# Designing a minibinder for a BolA-like protein

The target is a BolA-like family protein from Candidatus Endolissoclinum faulkneri.

Target sequence: MTIAETIQIKLQKAFAPSMMEITDESDMHIGHAGKRSESETHFRIIIVSPIFDKLSRVQRYRMVHNVIANELENAVHAVSMMLCSPNEFWKKN

Starting binder: RRLREYYERQAREEFGDLFDEELDEFRRRKPSDGEIEELIEYGEELLNRRISRIRRAARAAGTDDPEVLENFREQIEAARAVFERLVEELRSL

Structure prediction before any mutation:
Amino acid sequence: MTIAETIQIKLQKAFAPSMMEITDESDMHIGHAGKRSESETHFRIIIVSPIFDKLSRVQRYRMVHNVIANELENAVHAVSMMLCSPNEFWKKN
Amino acid sequence: RRLREYYERQAREEFGDLFDEELDEFRRRKPSDGEIEELIEYGEELLNRRISRIRRAARAAGTDDPEVLENFREQIEAARAVFERLVEELRSL
């Protein structure tokens, strides 16, 4: 099972999101002419979940980091996250 | 030195978009002390995780080569310097 699949399963279970997107962005951070780099080191994560309601951005980031702590400790170097409540997401859209 | 700039860029990436977004927000409105401390605390968690990863890589390399050991030390120092500058910026608001 890939790291992305593991992250998806963990985040789906933890947040029961109404919308979630996980993108491996490792190639965008290589930038340097095909240097053979590890895949699955940089992710972009979008989660829309009512669990985030009334939580600060930092609190939301901490919840996600706790859920995928093992992946962050071992292979994943960076995550870019958009963590919204449904109200926030629908107002923006 | 060019390596130091590279190490600092990599370390800054791991603090990620959250710090960029929160700093932009905090420049537009005065943050509470609690908001600043919450972000600093999260940043300390990220810094400690990066340092831990660097130390594991150094142990896995298993070398006494002083140039290699110095590069690992510079990576740690770069990570600390980046974090210290972020904290200074937050406290100057």

All structures here are computer models, and their binding effects are predicted rather than measured.

## Helix 2 and the target's helical face

Problem: What happens when binder helix 2 takes E to Q at position 38, L to F at 46 and R to E at 49?

Solution: The variant is predicted to bind far worse, with no reliable placement. Binder R49 originally hydrogen-bonds to target H65 and rests against L72. Reversing its charge near target E73 may be costly, but this step cannot separate the mutations.

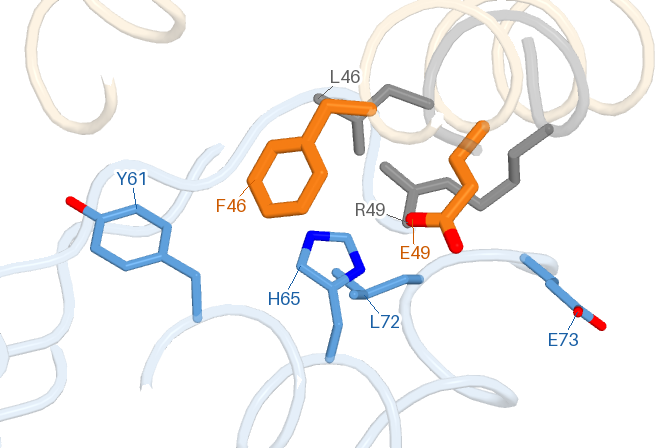
Mutations at 46 (L to F) and 49 (R to E) near target Y61, H65, L72 and E73, with old side chains gray, new ones orange and target residues blue. Only one of the repeated predictions is pictured each time, with dashes for its possible hydrogen bonds; the text goes by what most predictions agree on, which may be fewer bonds.

Problem: What does S to Y at position 52 do?

Solution: Predicted binding hardly moves. Either side chain only grazes target E73, and binder R56 loses its salt bridge there. The starting design remains the incumbent, the best so far.

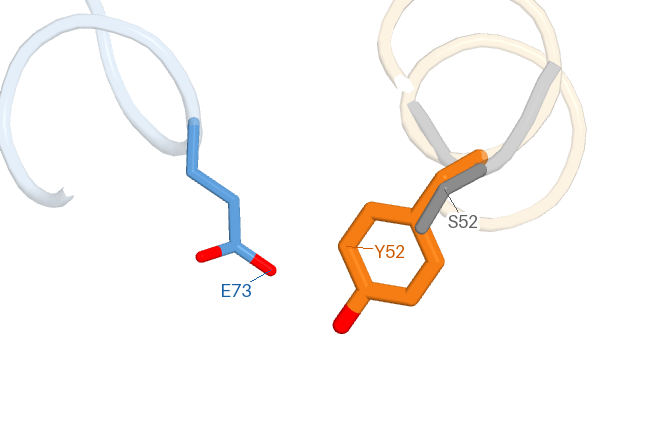
S to Y at position 52, beside target E73.

Problem: How does E to S at position 41 fare?

Solution: Little change is expected, and the incumbent stays. A hydrogen bond replaces the salt bridge to target R62, suggesting that this charge is dispensable.

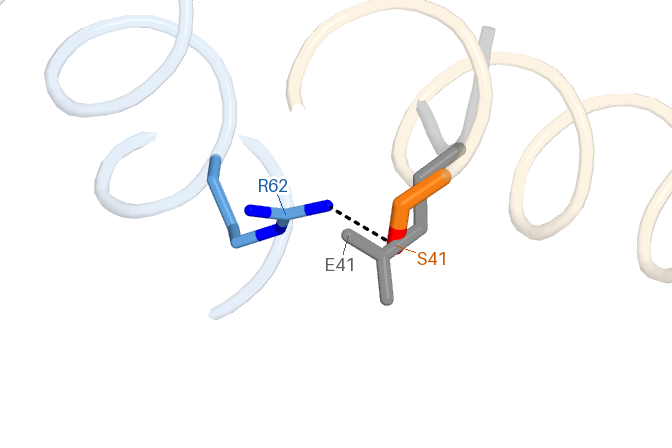
S replacing E at position 41, with target R62.

Problem: What about E to Q at position 38 alone?

Solution: It is predicted to be neutral and is not kept. The binder's glutamine only brushes target S56 and V58, giving up a hydrogen bond and packing. The first step's loss therefore probably involves position 46 or 49.

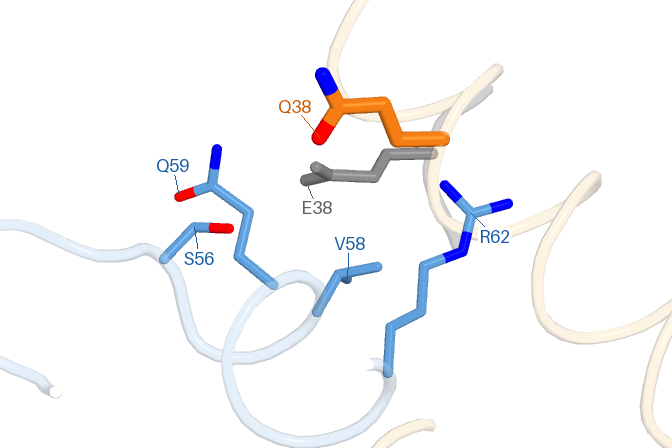
E to Q at position 38, near target S56, V58 and R62.

Problem: What follows from R to Y at position 53?

Solution: This mutation is expected to hurt, and is dropped. The hydrogen bond from binder R53 to the backbone of target L72 gives way to an uncertain pose. A rigid ring may reach that backbone less easily than a flexible chain.

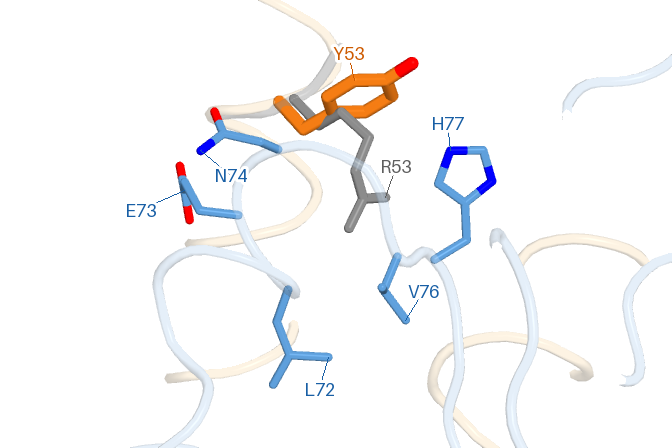
The variant with R to Y at position 53, overlaid on the earlier pose near target L72, E73 and V76.

Problem: How does Y to F at position 42 compare?

Solution: It is predicted to bind better and becomes the incumbent. The ring still lies against target V58, Y61 and R62, and now packs against H65 instead of hydrogen-bonding to it. This patch seems to prefer a nonpolar ring, even though binder E41 loses its salt bridge.

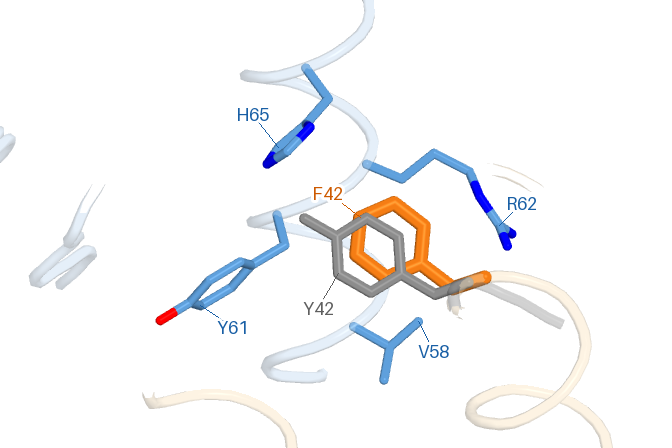
Y to F at position 42, among target V58, Y61, R62 and H65.

## Around target R57 and H77

Problem: In helix 1, what does L to Y at position 18 do?

Solution: Predicted binding is much worse, so leucine stays. It nestles against target R57, V58 and Y61, whereas the tyrosine variant finds no dependable pose. The larger, more polar side chain may not fit.

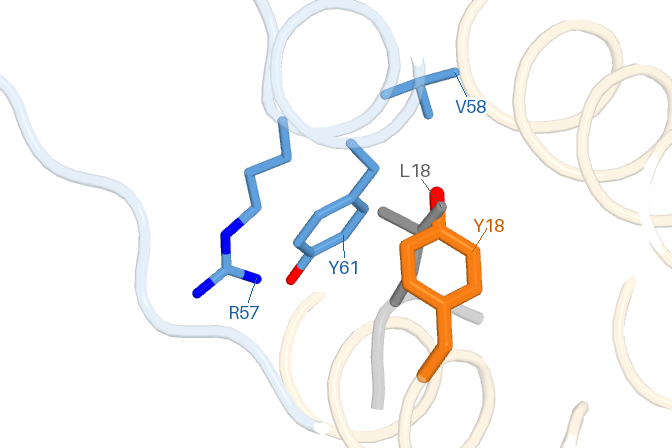
L to Y at position 18, facing target R57, V58 and Y61.

Problem: In helix 2, what about R to K at position 53?

Solution: The mutation is expected to help and is carried forward. Lysine keeps the hydrogen bond to target L72's backbone, adds one to V76's and leans on E73. Its compact charged tip may suit these backbone oxygens better than arginine or tyrosine does. Binder Q10 and E13 also gain contacts with target H77.

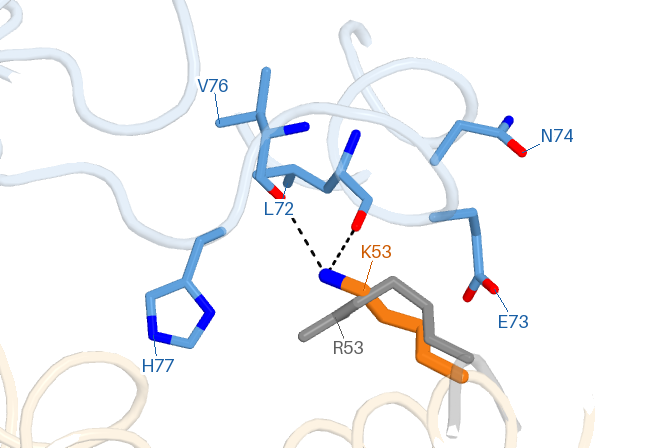
R to K at position 53, beside target L72, E73 and V76.

Problem: How does E to Q at position 22 in helix 1 fare?

Solution: Binding is predicted to stay level, so the incumbent stands. The salt bridge and packing with target R57 fade to a light touch, and the contacts do not explain why this costs so little.

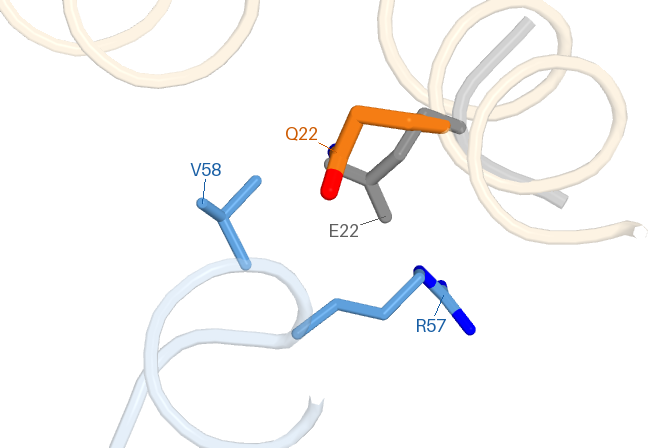
Q replacing E at position 22, near target R57 and V58.

Problem: What comes of E to V at position 14?

Solution: The variant is predicted to bind better and takes over as incumbent. Glutamate hydrogen-bonds to and packs against target H77, which valine scarcely reaches. Local contacts thus offer no explanation, though binder K53 gains a hydrogen bond to the backbone of target N74.

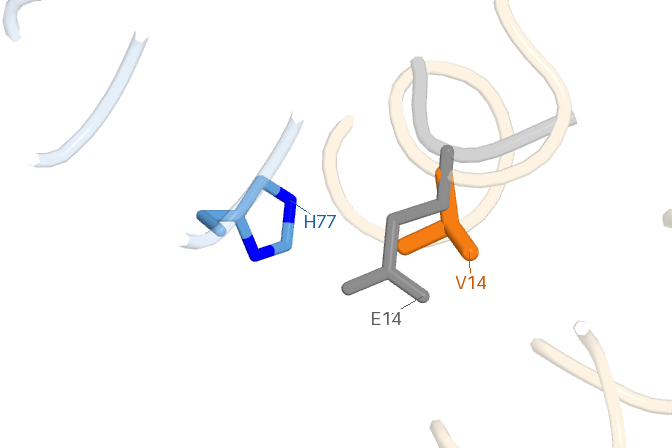
E to V at position 14, with target H77.

Problem: Next door, what does E to N at position 13 do?

Solution: Expect this one to hurt predicted binding; it is discarded. Binder E13 hydrogen-bonds to target H29, H42 and H77, while asparagine keeps only H29. Being shorter and uncharged, it probably cannot span these histidines.

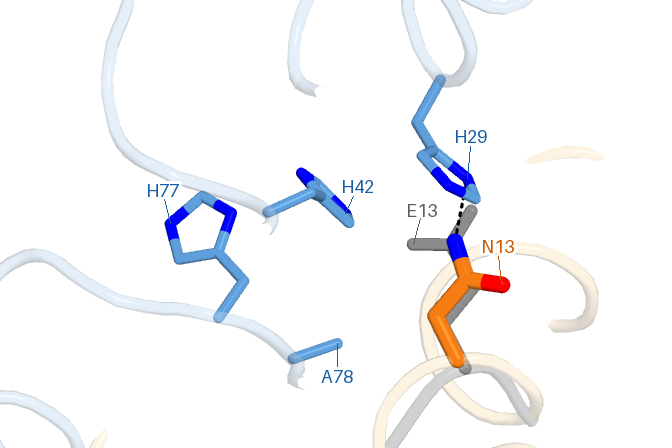
E to N at position 13, near target H29, H42 and H77.

## The binder's N-terminal end and neighboring helix surfaces

Problem: What is the effect of L to N at position 3?

Solution: No real difference is predicted, and the incumbent holds. Neither side chain steadily touches the target, although contacts shift around binder R49, K53 and R56.

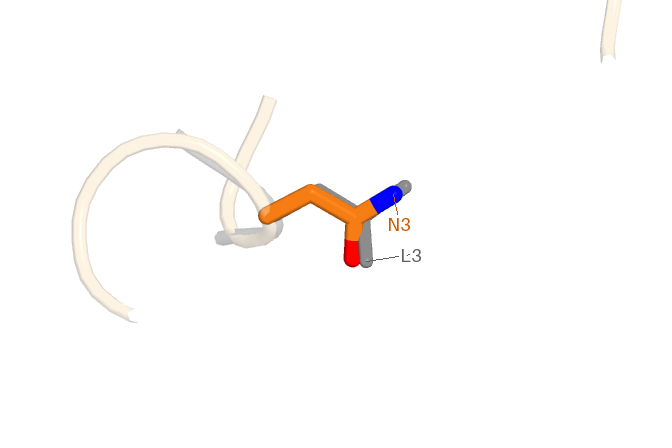
L to N at position 3, with no target residue close enough to draw.

Problem: What if L to N at position 3 comes with Q to R at 10 and S to R at 52?

Solution: Together they are expected to help, and all enter the incumbent. Binder R10 retains a backbone hydrogen bond with target H77 and packs against it, while binder R52 forms a salt bridge with target E73, unlike the earlier tyrosine. Since position 3 alone is neutral, the arginines are plausible contributors, but neither is isolated.

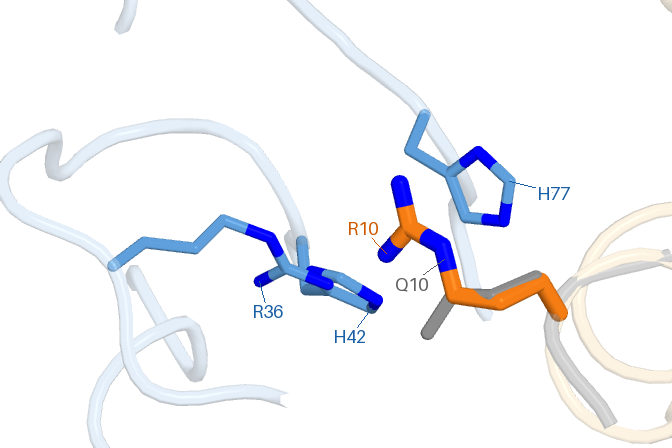
Q to R at position 10, near target R36, H42 and H77.

Problem: How does R to K at position 10 compare?

Solution: The prediction is essentially a tie, so arginine stays. Lysine makes the same contacts with target H77, suggesting that either long, basic side chain serves.

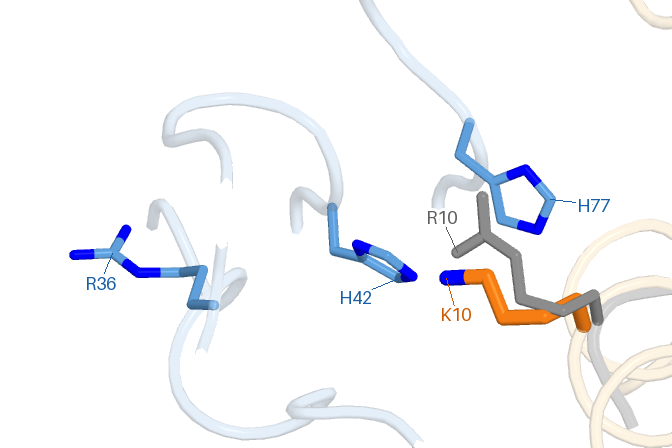
K replacing R at position 10, near target R36, H42 and H77.

Problem: What happens with E to K at position 13, F to Y at 42 and L to Y at 46?

Solution: This combination is predicted to bind far worse and is set aside, with no trustworthy pose. It reverses the charge facing target H42 and H77, undoes the earlier gain at binder position 42 and adds bulk near target H65. The blame cannot be apportioned.

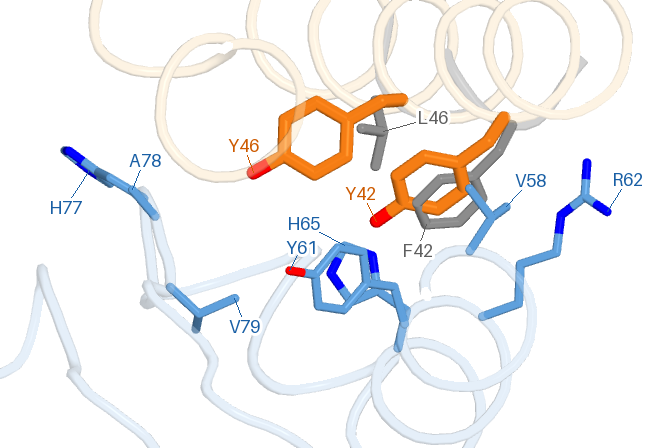
F to Y at position 42 and L to Y at 46, near target Y61, R62, H65 and H77.

Problem: What does R to L at position 50 in helix 2 do?

Solution: Predicted binding is about unchanged, and the incumbent remains. Leucine largely loses arginine's packing against target H77, so that contact appears optional.

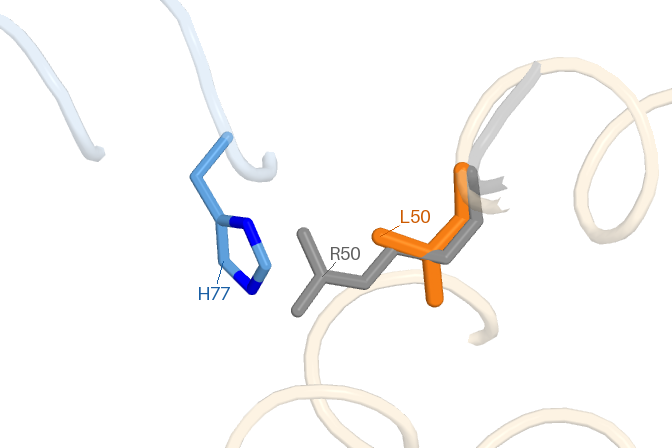
R to L at position 50, beside target H77.

## The whole interface

The best design carries N3, R10, V14, F42, R52 and K53, and is predicted to bind far better than the start, with a confidently modelled interface.

Final binder: RRNREYYERRAREVFGDLFDEELDEFRRRKPSDGEIEELIEFGEELLNRRIRKIRRAARAAGTDDPEVLENFREQIEAARAVFERLVEELRSL

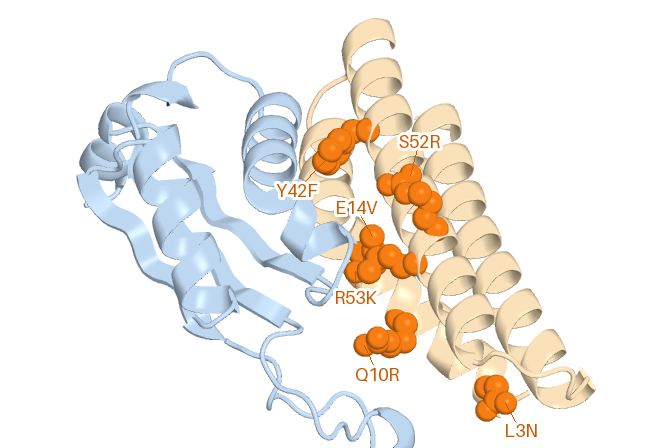
The final complex, with the target pale blue, the binder pale orange and side chains that differ from the start as orange spheres.

The predictions favor a nonpolar center, with binder L18, L39 and F42 covering target V58, Y61 and their neighbors. Acidic binder residues flank it: E21, E22 and E25 meet target R57, and E45 meets R62, though neutralizing position 22 costs little.

The target's stretch from L72 to V76 favors flexible, basic partners at binder positions 49, 52, 53 and 56, particularly lysine at 53. Target H42 and H77 favor glutamate at binder position 13, with arginine or lysine at 10 against H77 and valine preferred to glutamate at 14.

The predictions argue against tyrosine at binder positions 18, 42 and 53, and asparagine at 13. Aromatics at 46 and charge reversals at 13 or 49 are also suspect, although they appear only in combinations.